Q: The target is protein 5.3 of Escherichia phage T7: MNERHLTGAASEMLVAYKFTKAGYTVYYPMLTQSKEDLVVCKDGKFSKVQVKTATTVQTNTGDAKQVRLGGCGRSEYKDGDFDILAVVVDEDVLIFTWDEVKGKTSMCVGKRNKGIKL

The starting minibinder is: SRFEELLERELDLIIRRYKEKGPRGTDQELIDEFVDAVVYLAPNENAIDPDVFEEIMDMTDEEKLKIIKEKMNQ

A model of the two together, with the target as the first chain:
């Protein structure tokens, strides 16, 4: 099992933990056919969640935290694929709506795009 | 600035590769390569301010594409 698999699995576990602690019921897709990594439910409302782990990019005076939502010459997501993006930054989870992230192949998080800390 | 000069060179290479693909070239490929170039140039002696890095990376796909297409038409 390579390091990227372990990091992705750990990020999904952290997101599930944070949603559970926040009072949601967490559901996992049984099969890998769906785009979302998990589904959360609170007060009868279901939301599709996509999990991403932020990448650190070094600059001259500090680091930036960045997430990528596209690649390989194609847009990875379209309307309806998820309702919530959960971005793991170190041990924190920042959540964003689809409307906040659509049309962006990349986004920096934590400063200008703070989201809601879960 | 040195970062801007290097980015201009990377954009020239991106545009060249796009033109070589002809009908198979896509706007998403331009955007992807733009993002890759900015990330590639950020850390070293190229020394970009974190605030400037975040401003560039947070541009919408449409905004990035406009920059690339304007350079392509020069």
């Amino acid at each position: 099992m390579n390091e990227r698999h372990l990091t992705g699995a750990a990020s999904e576990m952290l997101v599930a933990y944070k949603f559970t602690k926040a009072g949601y019921t967490v559901y996992y897709p049984m099969l890998t056919q769906s785009k979302e990594d998990l589904v959360v439910c609170k007060d009868g409302k279901f939301s599709k969640v996509q999990v991403k782990t932020a990448t650190t990019v070094q600059t001259n005076t500090g680091d930036a935290k960045q997430v990528r939502l596209g690649g390989c010459g194609r847009s990875e997501y379209k309307d309806g694929d998820f309702d919530i993006l959960a971005v793991v930054v170190d041990e924190d989870v920042l959540i964003f709506t689809w409307d906040e992230v659509k049309g962006k192949t990349s986004m920096c998080v934590g400063k200008r795009n703070k989201g809601i800390k879960l | 600035s040195r970062f801007e000069e290097l980015l201009e060179r990377e954009l020239d290479l991106i545009i060249r590769r796009y033109k070589e693909k002809g009908p198979r070239g896509t706007d998403q490929e331009l955007i992807d390569e733009f993002v890759d170039a900015v990330v590639y140039l950020a850390p070293n002696e190229n020394a970009i301010d974190p605030d400037v890095f975040e401003e560039i990376m947070d541009m919408t796909d449409e905004e990035k594409l406009k920059i690339i297409k304007e350079k392509m038409n020069q």

A: All structures and effects of edits here are inferred from computed predictions, not measured.

Q: Round 1 is Q28D/P43E/T60N. Binder Q28 lies against target G73, R74 and S75 and hydrogen-bonds to T105, while P43 and T60 only graze the target. What happens?

A: Predicted binding is far weaker. D28 bonds to the backbone of target S75 but loses T105, as does binder I31. Aspartate may be too short, though the other edits could share the blame.

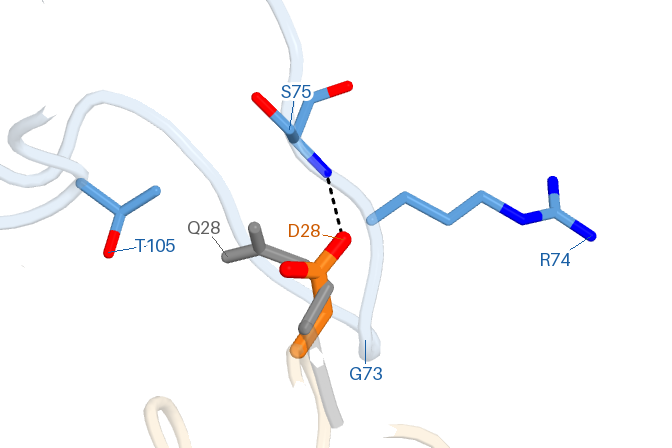
Q28D beside target G73, R74, S75 and T105, with the old side chain gray, the new one orange and target residues blue. These views use one predicted model apiece and draw its polar contacts as dashes; the text follows the consensus of the predictions, so the two can differ.

Q: What about E55S, where the glutamate just brushes target R112?

A: Predicted binding is about the same, so the starting design remains the incumbent. Serine also brushes R112, suggesting that this side chain contributes little.

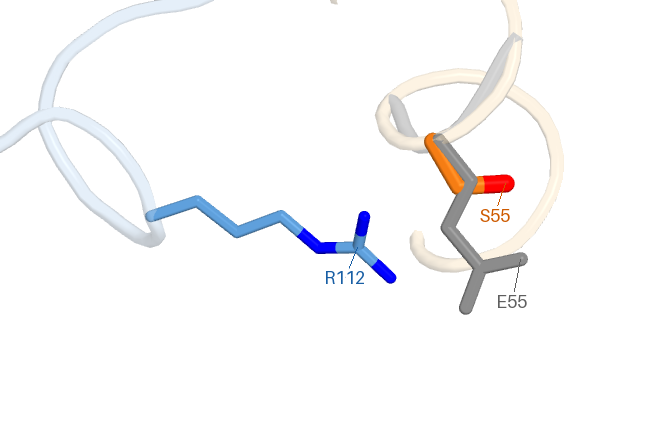
E55S near target R112.

Q: Next is P50L/F53I/M57F. Binder P50 touches target T59 and T61; F53 covers target V57, T59, A64 and C108; M57 meets target Q66, S106 and C108.

A: This is expected to reduce affinity sharply. L50 shifts toward target G62 through A64, I53 keeps only T59, and F57 gains V57 but loses its backbone bond to S106. Removing the broad ring at position 53 plausibly leaves a largely nonpolar patch poorly covered, although that edit is not isolated.

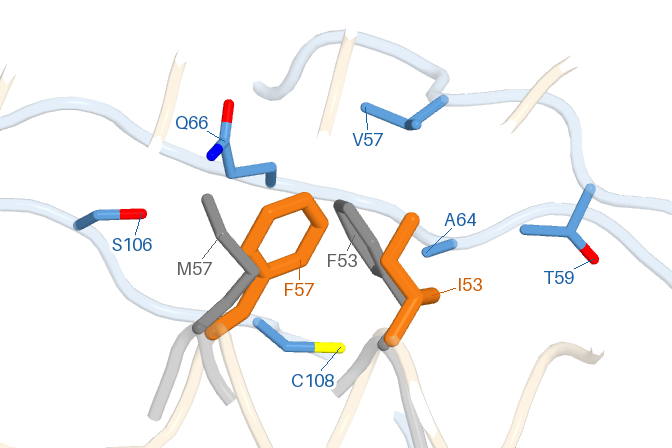
M57F and F53I with target V57, T59, A64, Q66, S106 and C108.

Q: Binder I48 rests on target T59 and pairs backbones with N60. How does I48M fare?

A: Expected affinity hardly moves, and the edit is dropped. Methionine gives up T59 but keeps the backbone bond, which may matter more than the side chain in this loop.

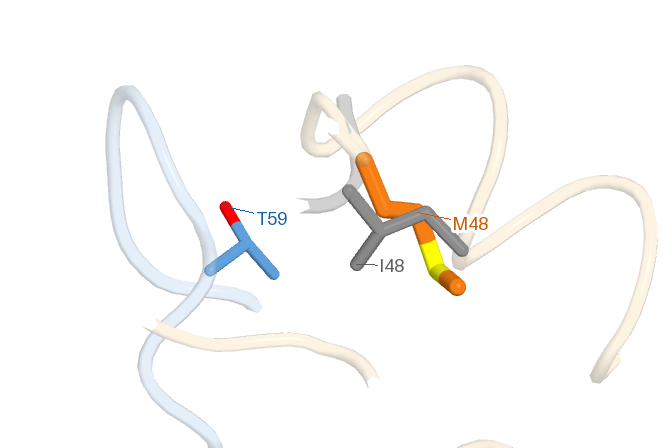
I48M beside target T59.

Q: And M57H? That methionine sits against target Q66 and C108, its backbone bonded to S106.

A: The variant is predicted to bind far more weakly, with no reliable placement from which to read contacts. A rigid, polar ring is probably a poor substitute for a flexible, nonpolar chain against these target strands.

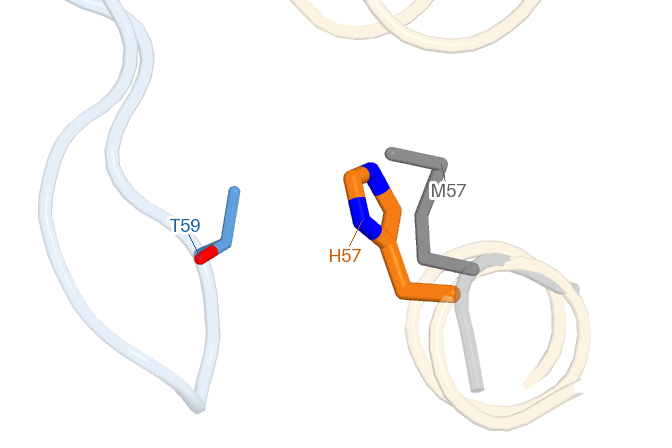
M57H near target T59, with the old binder laid onto the new pose.

Q: Round 6 tries D32Q/V39Q/K64L. Binder D32 contacts target R68 and G71 and bonds to the backbone of C72 and G73. Binder V39 and K64 make only glancing contact.

A: These edits are predicted to diminish binding greatly, and the pose is too uncertain to interpret. Losing a short, negative side chain beside target R68 is one possible cause.

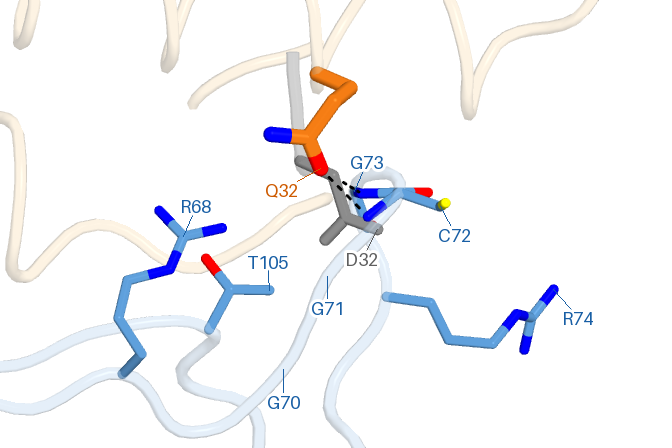
D32Q with target R68, G70 through R74, and T105.

Q: D32H/A47L/D58S changes that aspartate too. Binder A47 touches target N60, and D58 hydrogen-bonds to target N113 and the C108 backbone. What follows?

A: Predicted binding is again much weaker, with no dependable pose. Removing both hydrogen-bonding aspartates could explain it, but their effects cannot be separated from each other or from A47L.

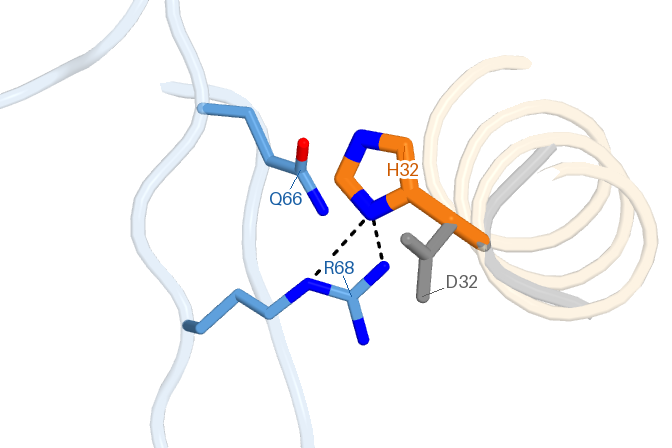
D32H near target Q66 and R68, with the old binder laid onto the new pose.

Q: What of V35I/I48L/E55S? Binder V35 lies against target R68 and S106, I48 meets target T59 and N60, and E55 skims target R112.

A: Predicted binding is slightly stronger, making this the incumbent. I35 additionally reaches target T105, while L48 and S55 make only faint contact. Isoleucine's extra carbon may fill space better. E55S was neutral alone, but I48L could also contribute.

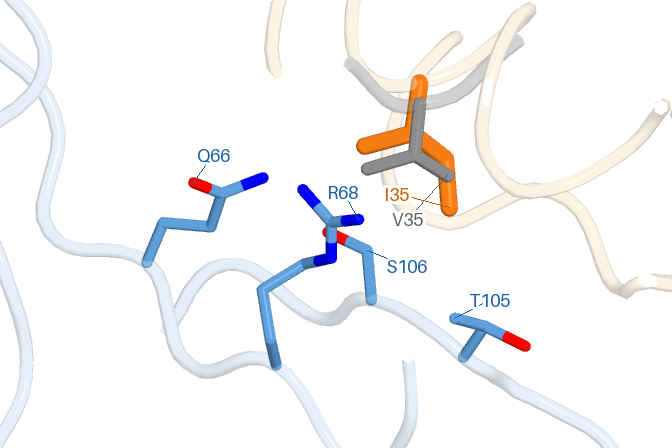
V35I among target Q66, R68, T105 and S106.

Q: In this incumbent, P50 only grazes target T59, T61 and G62. What does P50E do?

A: It is expected to enhance affinity slightly and is carried forward. E50 forms a salt bridge with target K111, and its backbone bonds to T59 and T61. Glutamate supplies both a charge and the backbone NH that proline lacks, and either may help.

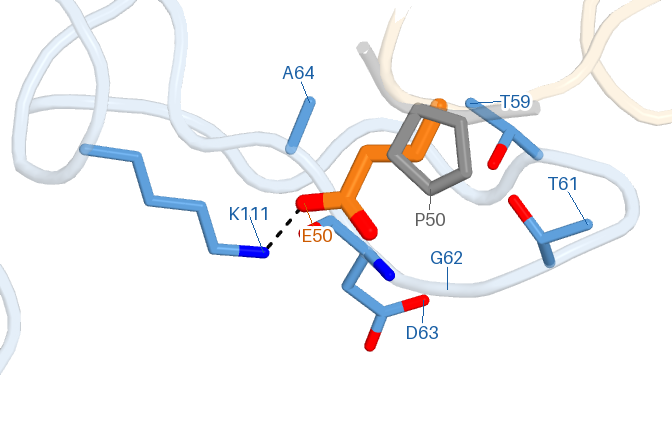
P50E with target T59, T61 through A64, and K111.

Q: Round 10 is M59E, at a binder loop position with no lasting target contact.

A: Predicted binding is essentially unchanged, and the incumbent stays. Glutamate finds no steady partner either, which probably explains the indifference.

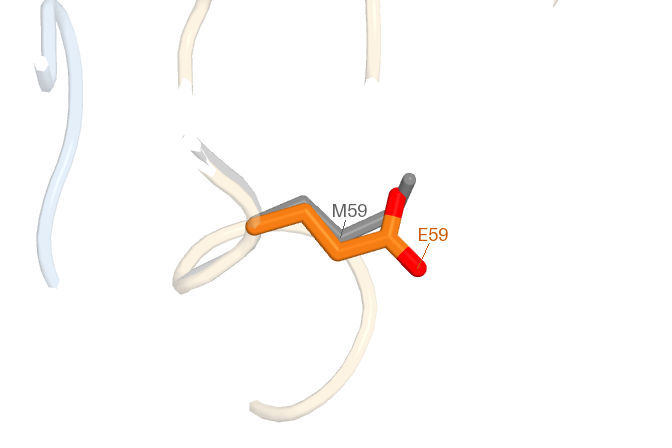
M59E, with no target residue close enough to draw.

Q: How about Q28A/D58N/D61N? Binder Q28 meets target G73 through S75 and T105, D58 bonds to target C108 and N113, and D61 lies along target G103 through T105.

A: The variant is predicted to bind slightly more weakly and is set aside. A28 loses steady contact, whereas both asparagines keep the aspartates' hydrogen bonds, and N61 adds one to target E76. That points tentatively to the missing glutamine as the cost.

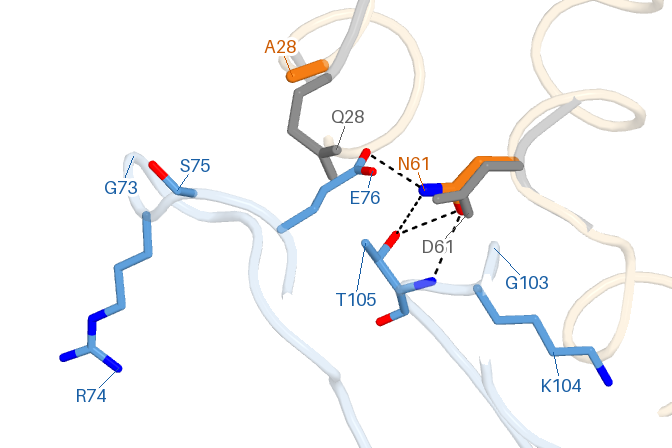
D61N and Q28A with target G73 through E76 and G103 through T105.

Q: Then comes Q28E/E45T/D49Y. Q28 has those same partners, binder E45 brushes target N60, and D49 leans on target T61.

A: Predicted binding is weaker. T45 and Y49 keep similar contacts, while E28 retains target G73 and R74 but loses S75 and T105. Unlike glutamine, glutamate's side chain cannot donate a hydrogen bond, which may matter here, though the edit is not tested alone.

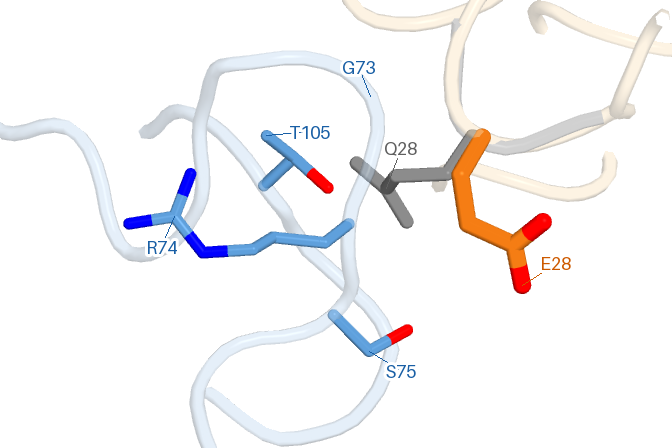
Q28E beside target G73, R74, S75 and T105.

Q: What happens with R2K/V39I/D61N? Binder R2 has no steady target partner, V39 touches target V57, and D61 hydrogen-bonds to target G103 and T105.

A: The set is predicted to boost binding and becomes the incumbent. K2 stays off the interface, I39 still touches V57, and N61 preserves those bonds. Binder M57 regains target Q66, and binder K64 bonds to target S106. A subtly better fit is plausible, but the contacts single out no edit.

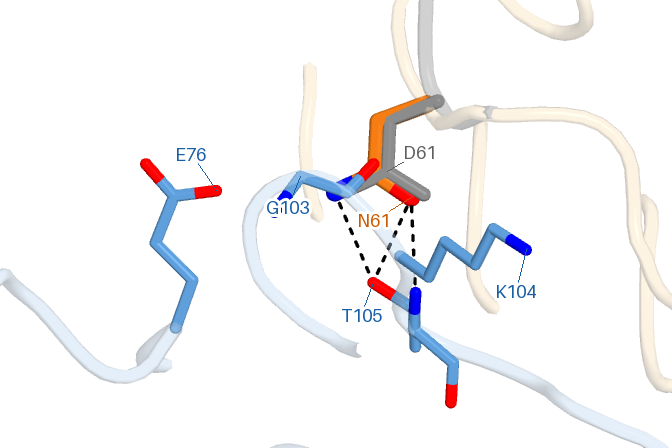
D61N with target E76, G103, K104 and T105.

Q: Binder F53 covers target V57, T59, A64 and C108. What does F53Y bring?

A: Expected affinity is about level, so phenylalanine stays. Tyrosine keeps those contacts and hydrogen-bonds to target Q66, but binder M57 loses its Q66 contact. Gains and losses may cancel.

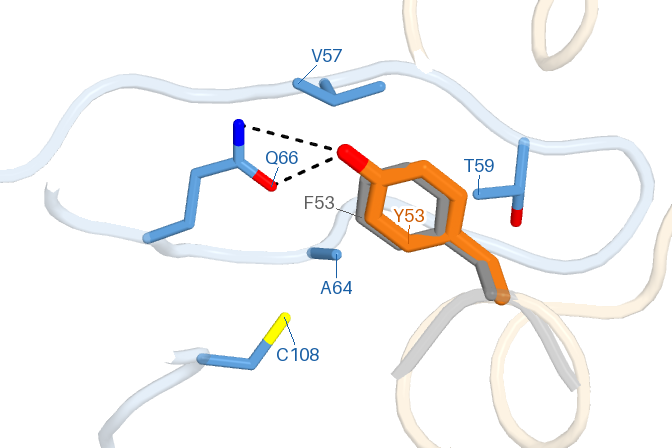
F53Y against target V57, T59, A64, Q66 and C108.

Q: Round 15 is D32Q/L48H/E54Y. Binder D32 now forms a salt bridge with target R68, L48 pairs backbones with target N60, and E54 touches target A64 and C108.

A: This is expected to reduce affinity severely, and no trustworthy pose emerges. Every variant replacing D32 has fared this way, suggesting that its carboxylate matters, although each carried other edits.

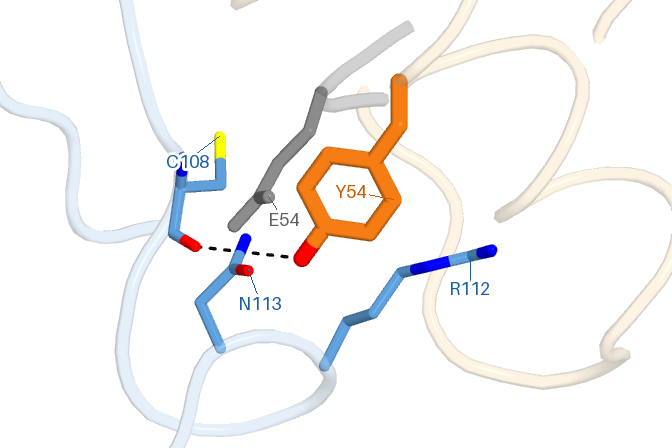
E54Y near target C108, R112 and N113, with the old binder laid onto the new pose.

Q: And D51E, where the aspartate scarcely reaches target R112?

A: Predicted binding is much the same, and the edit is not kept. Although longer, glutamate makes no steady contact, so the position appears peripheral.

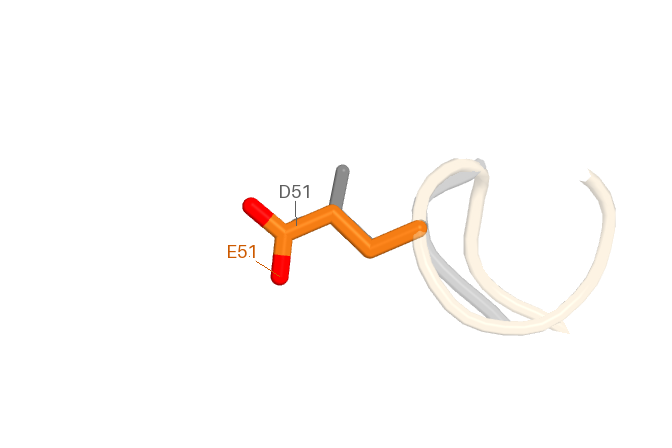
D51E, with no target residue near enough to show.

Q: Binder P43, in the second helix, lightly brushes target Q58. How does P43R turn out?

A: The variant is predicted to bind more tightly and takes over as incumbent. R43 hydrogen-bonds to the backbone of target T56 and lies against V57, while the backbone of binder N46 bonds to target N60. Arginine's reach and donor groups probably suit this strand. Glutamate here, in round 1, touched V57 without the T56 bond.

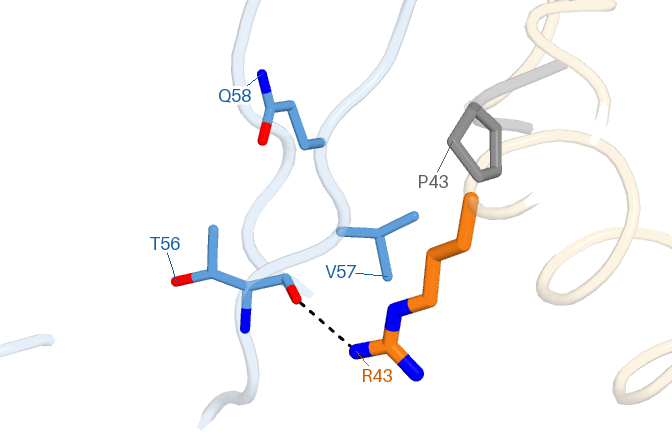
P43R beside target T56, V57 and Q58.

Q: What about D49N, where the aspartate rests on target T61?

A: There is no clear change in predicted binding, so the incumbent stands. N49 keeps T61 and gains a backbone bond to target N60, while binder N46 loses its own. The charge seems dispensable here.

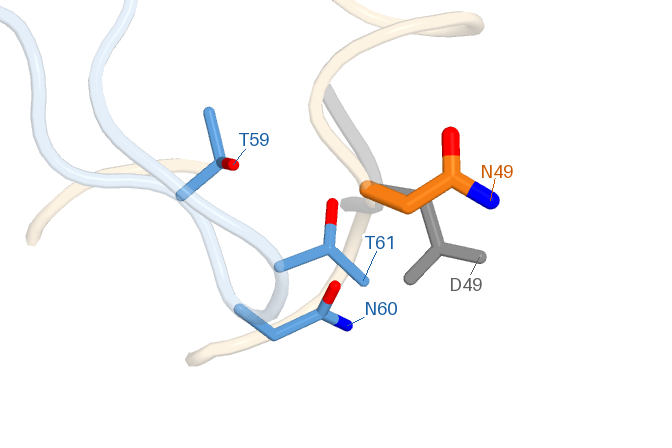
D49N with target T59, N60 and T61.

Q: Which design is best overall?

A: The round 17 design, carrying R2K/V35I/V39I/P43R/I48L/P50E/E55S/D61N. Its predicted binding is far stronger than the starting design's, and its interface is modelled with confidence.

Its sequence is: SKFEELLERELDLIIRRYKEKGPRGTDQELIDEFIDAVIYLARNENALDEDVFESIMDMTNEEKLKIIKEKMNQ

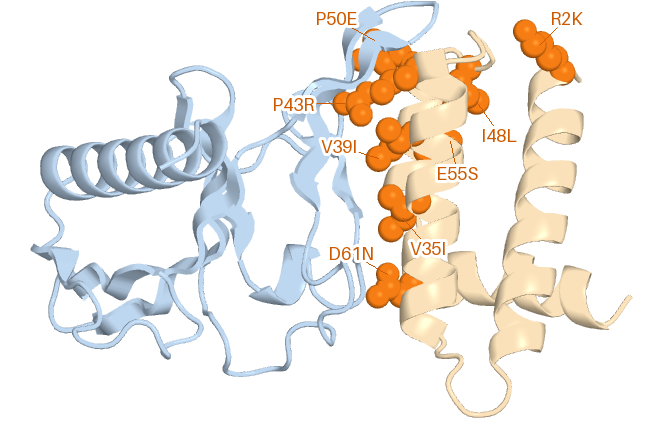
The final complex, with the target pale blue, the binder pale orange and side chains that differ from the start as orange spheres.

Q: What does this target want from a binder?

A: The predictions favor nonpolar cover for the target's strands: an aromatic ring at binder position 53 over target V57, T59, A64 and C108, methionine at 57 against target Q66 and C108, and a branched residue such as isoleucine at 35.

Around that core, they favor acids facing the target's positive charges: binder D32 and D36 at R68, E50 at K111, and D58 at R112. Hydrogen bonds complete the interface, with binder R43 reaching the target T56 backbone, and binder Q28 and N61 meeting target T105. The binder loop around position 48 holds target N60 through its backbone and tolerates some side-chain changes.

The predictions argue most directly against histidine at 57. On evidence from combined edits, they also discourage replacing D32, removing the ring at 53, and making Q28 shorter or acidic. Single edits at the peripheral positions 51, 55 and 59 make little predicted difference.